# Designing a minibinder against an AraC/XylS-type domain from Chryseobacterium

Target, an HTH araC/xylS-type domain-containing protein from unclassified Chryseobacterium: MSKEIGTDYQLIAAIQKHILQHKGTVSSKDLENFSGYSERHLERKFEDYLGISPKKYTNIIRLHYFLSLMNQGISKENLTTLSYRAGYSDQSHLIREFKKNIGLTPKQYVKTENKMAVNFIEL

Binder, the 87-residue starting minibinder: MAEAFRLLRRAMRLAEEIGASPRIRRKLEEGMRIVEELAAREADDDDDDDDDEEEARRRAMLSELRLEFIVLLARLRIERERQRRRQ

Co-folded model of the target and the binder:
């Protein structure tokens, strides 16, 4: 517990991997417990090394996971089910994050039939 | 659009610096082609008859690629630091 301190690079690599393994379904508390460091400390180090916050990185990974579920033909499931499967608290939470990052609602996105970017990163 | 190009160029430079695998380089080259194609269509679509649906699609694709490039760039930065430590 008290011996999880490594170099800054090792800390950031471990946090990034942890977020990826959980497909973005981790909280700030989970990251604090995992690393042994405070949210503020992790935010500073993540910003220094990666140029984004852990929260923003986590949100991107979660949204990417949702996109992969939607594009794999699981899209026949309703948005509520997909939202929970991807780790969103409810459908409204998903729609807000999706529109903020993609610029469309999930319904509008499906109409574009966009599939090109989904396989770019294997998580 | 300009953001996606900037992230992609940064990722490509970093991938070359660290000697990234052929698979990573092919993914970056594919991303470059997609972004260039989307940019070329935007430049050629000065017609008032362009439908809003196609413009929305282009913006969504660029936004997706931007997110993918952010994640990829983060992974490449971690690998660069890993290599620097093993010198």
């Amino acid at each position: 517990m008290s011996k999880e301190i490594g170099t800054d690079y090792q800390l950031i690599a471990a946090i990034q991997k942890h977020i990826l393994q959980h497909k973005g379904t981790v909280s700030s508390k989970d990251l604090e417990n995992f690393s042994g460091y405070s949210e503020r400390h992790l935010e500073r180090k993540f910003e220094d090394y990666l140029g984004i916050s852990p929260k923003k990185y986590t949100n991107i990974i979660r949204l990417h996971y949702f996109l992969s579920l939607m594009n794999q033909g699981i899209s026949k499931e309703n948005l509520t089910t997909l939202s929970y499967r991807a780790g969103y608290s409810d459908q409204s939470h998903l729609i807000r994050e999706f529109k903020k990052n993609i610029g469309l609602t999930p319904k509008q996105y499906v109409k574009t039939e966009n599939k090109m970017a989904v396989n770019f990163i294997e998580l | 659009m300009a953001e996606a190009f900037r992230l992609l160029r940064r990722a490509m430079r970093l991938a070359e610096e660290i000697g990234a695998s052929p698979r990573i380089r092919r993914k970056l080259e594919e991303g470059m082609r997609i972004v260039e194609e989307l940019a070329a269509r935007e430049a050629d679509d000065d017609d008032d008859d362009d439908d809003d649906e196609e413009e929305a699609r282009r913006r969504a694709m660029l936004s997706e690629l931007r997110l993918e490039f952010i994640v990829l760039l983060a992974r490449l930065r971690i690998e660069r630091e890993r290599q620097r430590r093993r010198q």

Domains of this family typically bind DNA through helix-turn-helix motifs. The site used here combines several target helices with nearby loops. Around Y9, I12, A13, Y49 and L50 it is largely greasy and aromatic. Near H64, N101, Y109 and N114 it offers polar partners, and the stretch from V118 to E122 adds both exposed backbone and the ring of F120.

The binder meets this surface mostly with its long helix 3, while helix 2 reaches the V118 to E122 stretch. Each candidate below changes one or two binder residues of the parent, the best design so far. Structures are modelled, and every gain, loss or tie described here is a computed estimate, not a measurement.

## 1. R77->W

Q: R77 sits on the binder's helix 3, where its side chain hydrogen-bonds to the backbone of the target's L50 and rests against that residue. What happens when a broad aromatic ring takes its place?

A: The candidate ranks far worse, so the starting design remains the parent. W77 touches more of the target than arginine does, reaching Y9, I12, Y49 and L50, but the hydrogen bond is gone. Elsewhere, the binder's E64 loses its hydrogen bond to N114. The added aromatic surface probably doesn't repay the lost polar contact.

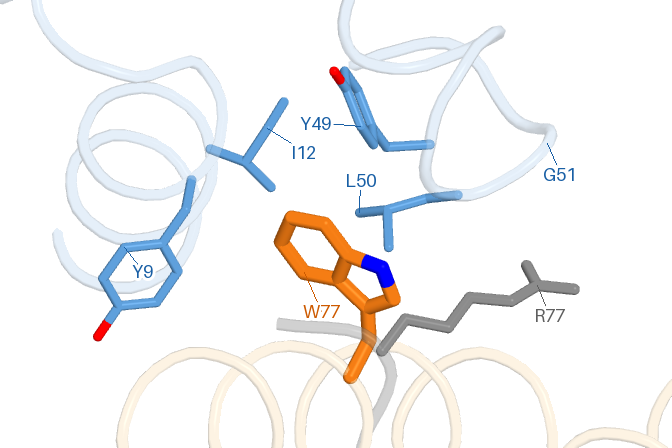
Close-up of R77->W with the target's Y9, I12, Y49, L50 and G51; old side chain gray, new one orange, target residues blue. Here and below, any dashes link polar atoms that lie close in one sampled model; some don't hold up in repeat predictions, and the text doesn't count them.

## 2. R82->S

Q: R82 lies further along helix 3, against the ring of the target's Y9. Does a much smaller polar side chain serve as well?

A: Predicted binding is about the same, and the parent stays. S82 still meets Y9, and the binder's R75 picks up a hydrogen bond to the backbone of I121. Little seems to depend on the size or charge of the side chain here.

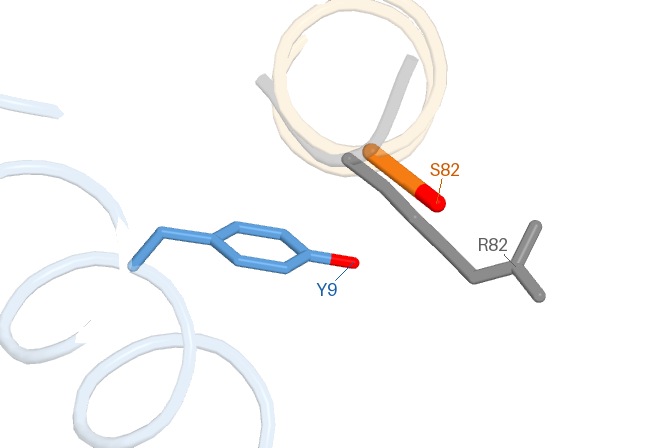
Close-up of R82->S beside the target's Y9.

## 3. A74->E + R77->M

Q: Both replacements are on helix 3, facing the target's L50. A74 makes a small greasy contact with it; R77 adds its hydrogen bond to the L50 backbone. Can an acid and a flexible, uncharged chain take over?

A: By the model, this candidate is far less likely to bind, and the parent is kept. Neither new side chain is placed with confidence, so the contacts say little. Methionine's inability to replace arginine's hydrogen bond is a plausible part of the cause, but the pair can't be separated here.

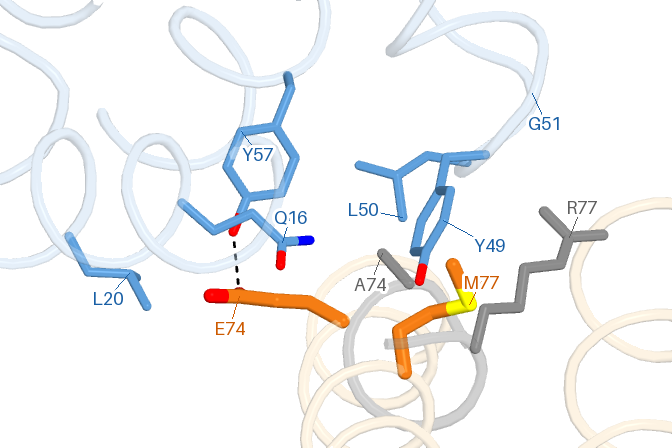
Close-up of A74->E + R77->M with the target's Q16, L20, Y49, L50, G51 and Y57.

## 4. K27->N + R75->L

Q: K27, on helix 2, hydrogen-bonds to the backbone of the target's N119 and lies along F120. R75, on helix 3, only grazes Q16, I121 and E122. How does the interface respond to a shorter polar residue at 27 and a greasy one at 75?

A: This one ranks worse, and the parent is unchanged. N27 touches V118 and F120 but no longer bonds to the N119 backbone, while L75 settles against Q16 and L123. Asparagine's shorter reach may be to blame, though the leucine could equally contribute.

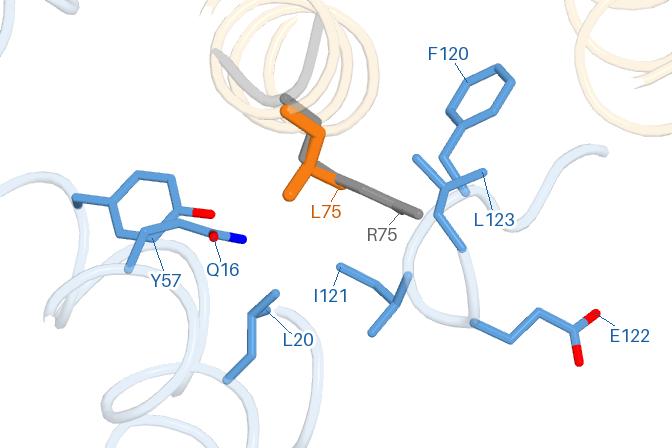
Close-up of R75->L with the target's Q16, L20, Y57, F120, I121, E122 and L123.

## 5. L28->I + I70->W

Q: L28, on helix 2, has only marginal contact with the target's F120. I70, on helix 3, sits against I60. Is there room for isoleucine at 28 and a much larger tryptophan at 70?

A: Predicted binding is weaker, so the parent carries on. I28 is as marginal as leucine was. W70 keeps I60 and adds I52, and the binder's S63 gains a hydrogen bond to the backbone of I102, but E68 loses its bond to the backbone of I121. Tryptophan's bulk may disturb the fit, although neither replacement is tested alone.

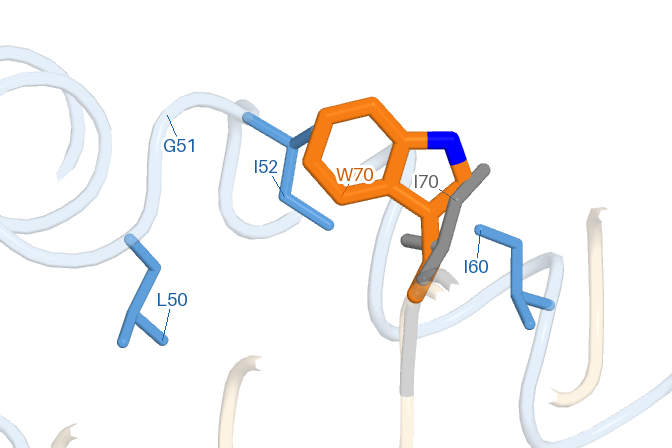
Close-up of I70->W with the target's L50, G51, I52 and I60.

## 6. R82->I

Q: Back at position 82, next to the target's Y9, the arginine of the parent now gives way to a branched greasy residue. Does that chemistry suit the tyrosine better?

A: The model sees no real difference, and the parent keeps its arginine. I82 still touches Y9, just as serine does in candidate 2. Y9 appears to accept polar, charged or greasy neighbors at this spot.

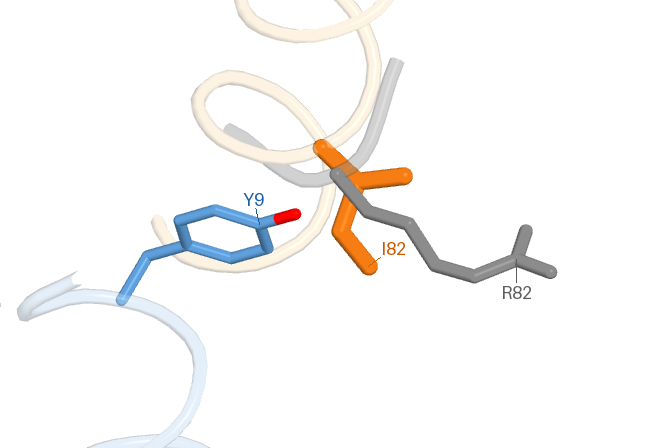
Close-up of R82->I beside the target's Y9.

## 7. R59->K + E64->Q

Q: Both residues are on helix 3. R59 has only a passing contact with the target's I102. E64 hydrogen-bonds to Y109 and N114 and lies against Y109. What changes when 59 keeps its positive charge and 64 loses its negative one?

A: The candidate ranks better and becomes the new parent. Q64 keeps both hydrogen bonds and adds contacts with L67 and M116, while K59 still only grazes I102. A neutral amide probably sits more easily than a carboxylate beside those greasy residues, but the two replacements arrive together, so the credit is shared.

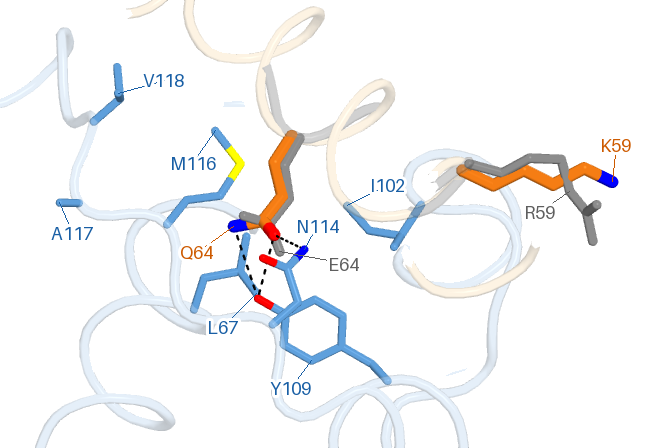
Close-up of R59->K + E64->Q with the target's L67, I102, Y109, N114, M116, A117 and V118.

## 8. K59->R + Q64->V

Q: In the new parent, K59 grazes the target's I102, and Q64 bonds to Y109 and N114 while touching L67, Y109 and M116. Arginine now returns at 59, and 64 becomes purely greasy. Are the hydrogen bonds at 64 needed?

A: Predicted binding is about level with the parent, which stays in place. V64 meets L67 and Y109 but gives up M116 and both hydrogen bonds; R59 has no steady target contact. Valine's greasy contact may offset the missing bonds.

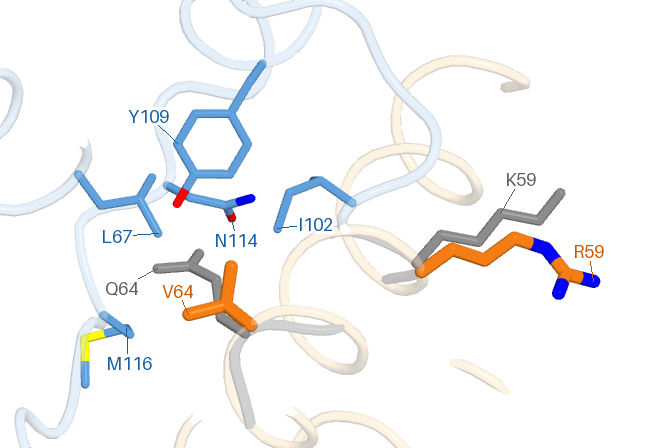
Close-up of K59->R + Q64->V with the target's L67, I102, Y109, N114 and M116.

## 9. R77->A

Q: R77 still bonds to the backbone of the target's L50 and rests against it. What if its side chain is cut back to a single methyl group, with nothing else altered?

A: By the model, the candidate is far less likely to bind, and the parent keeps R77. A77 is left with only a faint contact with L50. With no second replacement to share the blame, the loss most likely reflects the missing hydrogen bond and side-chain contact.

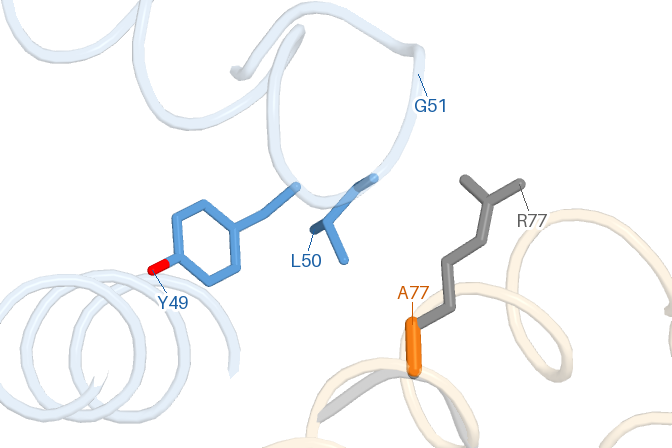
Close-up of R77->A with the target's Y49, L50 and G51.

## 10. L67->F + L72->F

Q: Two leucines on helix 3 become phenylalanines. L67 touches the target's I60, and L72 touches F120. Do larger aromatic rings make better use of these spots?

A: The candidate ranks far worse, leaving the parent as it was. F67 extends to N101 and I102 as well as I60, and F72 adds L123 to F120, so contact grows while predicted binding falls. The rings may simply be too bulky, but which one does the harm is unresolved.

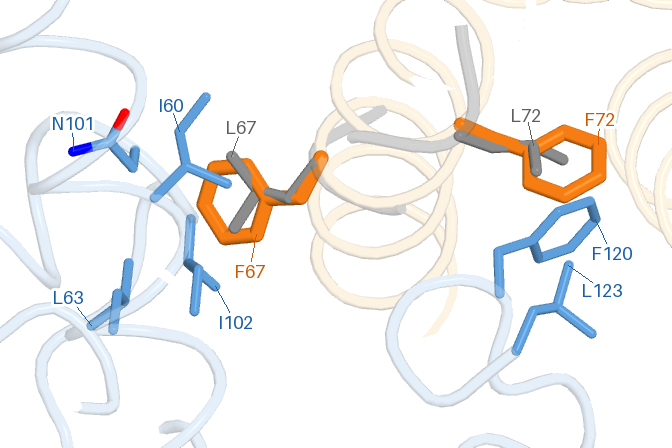
Close-up of L67->F + L72->F with the target's I60, L63, N101, I102, F120 and L123.

## 11. E68->L + R85->H

Q: E68, on helix 3, hydrogen-bonds to the target's H64 and to the backbone of F120, and touches N119 and F120. R85, near the end of the helix, lies against Y9. Can a greasy residue at 68 and an aromatic, more weakly basic one at 85 stand in?

A: It comes out about even, and the parent is retained. L68 touches only F120, while H85 reaches T7 and Y9. The contacts don't explain why losing E68's hydrogen bonds carries no clear predicted cost.

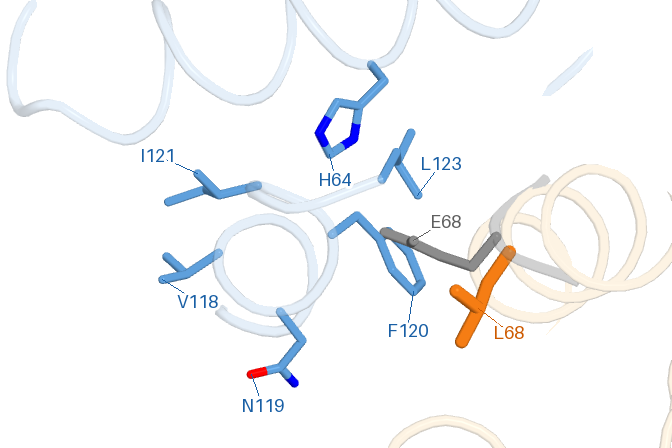
Close-up of E68->L with the target's H64, V118, N119, F120, I121 and L123.

## 12. A60->V + R77->I

Q: A60, on helix 3, touches the target's Y109, and R77 bonds to the L50 backbone. What do two branched greasy residues do in their places?

A: Predicted binding is far weaker, so the parent stands. V60 gains ground, meeting I102, L104, Y109 and N114. I77 still touches L50 but can't make arginine's hydrogen bond, a likely cause given the result for alanine alone at 77. The effect of V60 remains hidden.

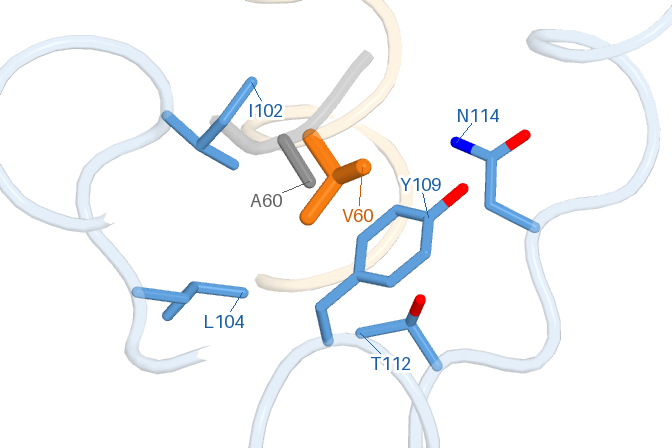
Close-up of A60->V with the target's I102, L104, Y109, T112 and N114.

## 13. L67->D

Q: L67 touches the target's I60, with H64 and N101 close by. How does a short acidic side chain fare in its place, on its own?

A: This candidate ranks better and becomes the parent. D67 still touches I60 and now hydrogen-bonds to H64, a bond that E68 gives up. The binder's R23 and K27 also form salt bridges with E122, and R66 bonds to N101. An acid probably suits the polar side of this pocket better than leucine.

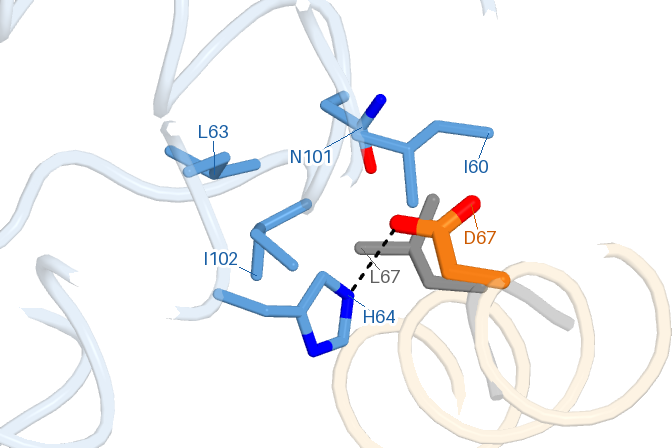
Close-up of L67->D with the target's I60, L63, H64, N101 and I102.

## 14. G31->S + R75->D

Q: G31, on helix 2, just brushes the target's V118. R75, on helix 3, hydrogen-bonds to the backbone of F120. What follows from a small polar residue at 31 and a reversal of charge at 75?

A: The model rates it more likely to bind, and it takes over as parent. D75 trades the F120 backbone bond for one to Q16, while S31 brushes both V118 and F120. Serine's better fit to a helix than glycine's may help, but the contacts can't divide the credit.

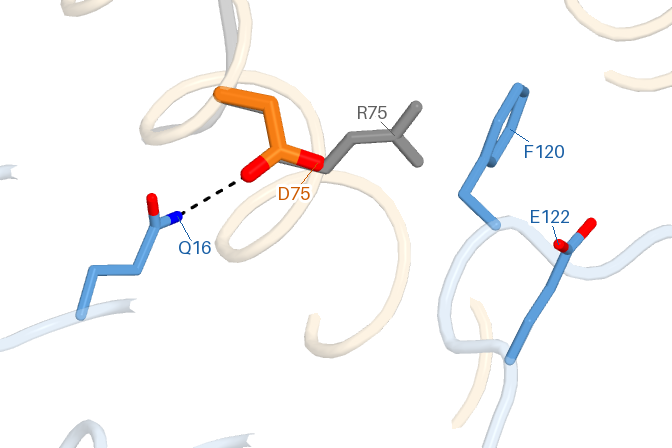
Close-up of R75->D with the target's Q16, F120 and E122.

## 15. A74->M + I78->V

Q: A74 touches the target's L50, and I78, one turn along helix 3, fills in against I12, A13, Q16 and L50. Is it useful to lengthen one greasy side chain and trim the other?

A: The candidate ranks worse, and the parent holds. M74 spreads over F46, L50, I52 and Y57, but V78 keeps only slight contact with A13 and Q16. Valine's smaller size probably costs contact, though methionine may also be at fault.

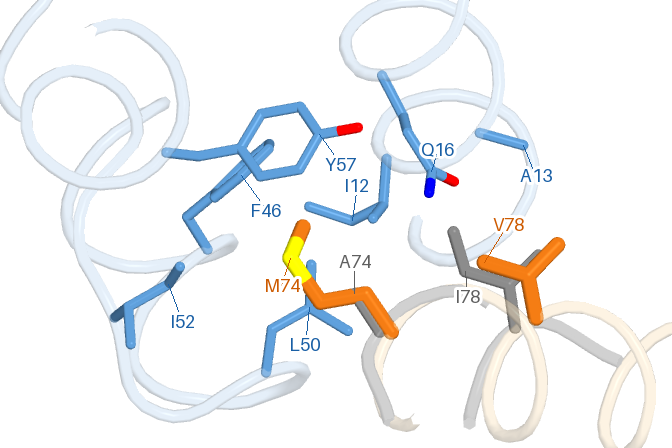
Close-up of A74->M + I78->V with the target's I12, A13, Q16, F46, L50, I52 and Y57.

## 16. E68->Q

Q: E68 now touches the target's N119, F120 and I121, and hydrogen-bonds to the backbone of F120 and I121. Does it need its charge?

A: Apparently not: predicted binding is about the same, and the parent is kept. Q68 retains both backbone bonds and adds one to N119. Glutamine is close to glutamate in size and can still hydrogen-bond, which may be why so little changes.

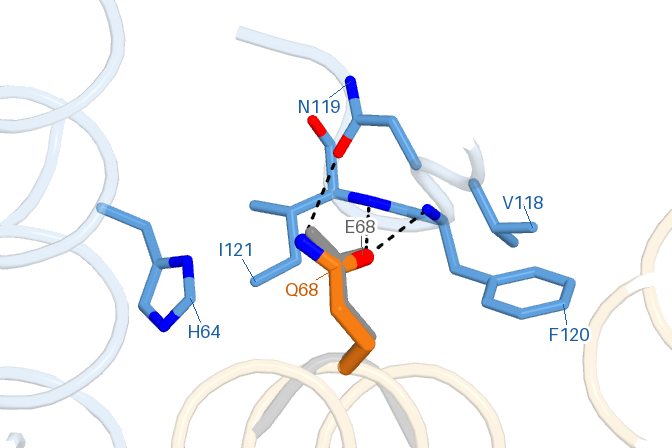
Close-up of E68->Q with the target's H64, V118, N119, F120 and I121.

## The final design

The overall best is the parent set by candidate 14. It differs from the start by G31->S, R59->K, E64->Q, L67->D and R75->D, and the model ranks it far better than the starting design, with a confidently placed interface.

Final binder: MAEAFRLLRRAMRLAEEIGASPRIRRKLEESMRIVEELAAREADDDDDDDDDEEEARRKAMLSQLRDEFIVLLADLRIERERQRRRQ

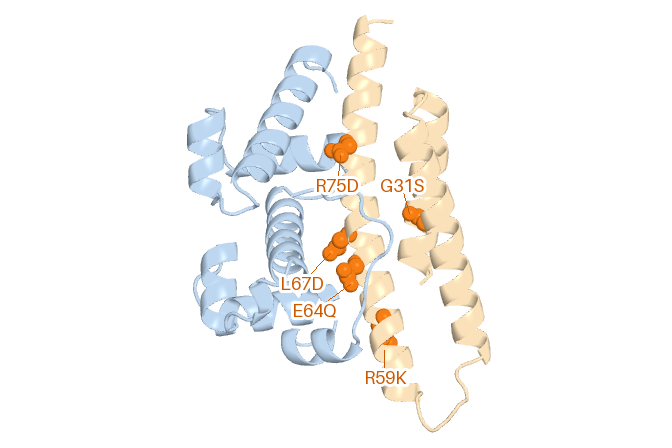
The whole final complex, target pale blue and binder pale orange, with the side chains that differ from the start shown as orange spheres.

## What this target wants from a binder

The predictions favor arginine at binder position 77 above all. Alanine and tryptophan each rank far worse there on their own, and methionine and isoleucine do so in pairs. The side chain should reach the backbone of the target's L50 and hydrogen-bond to it; greasy contact alone isn't enough.

At 67, they favor a short acid facing the target's H64 and N101. Phenylalanine there belongs to a pair that ranks far worse. At 64, glutamine arrives with a gain and valine roughly matches it, so a neutral side chain near Y109 and M116 looks suitable, though position 59 changes both times.

Around the target's I12, A13 and L50, keeping A74 and I78 is the safer choice, since the pairs that alter them lose. The same caution applies to I70 against I60, and to K27 beside N119 and E122. Aspartate at 75 comes with a gain and leucine with a loss, but each has a partner.

Positions 82 and 68 look tolerant: serine and isoleucine at 82, and glutamine at 68, leave the ranking about level. They are reasonable places to adjust other properties. What to avoid is adding bulk merely to touch more of the target: several larger side chains here gain contacts while their candidates rank worse.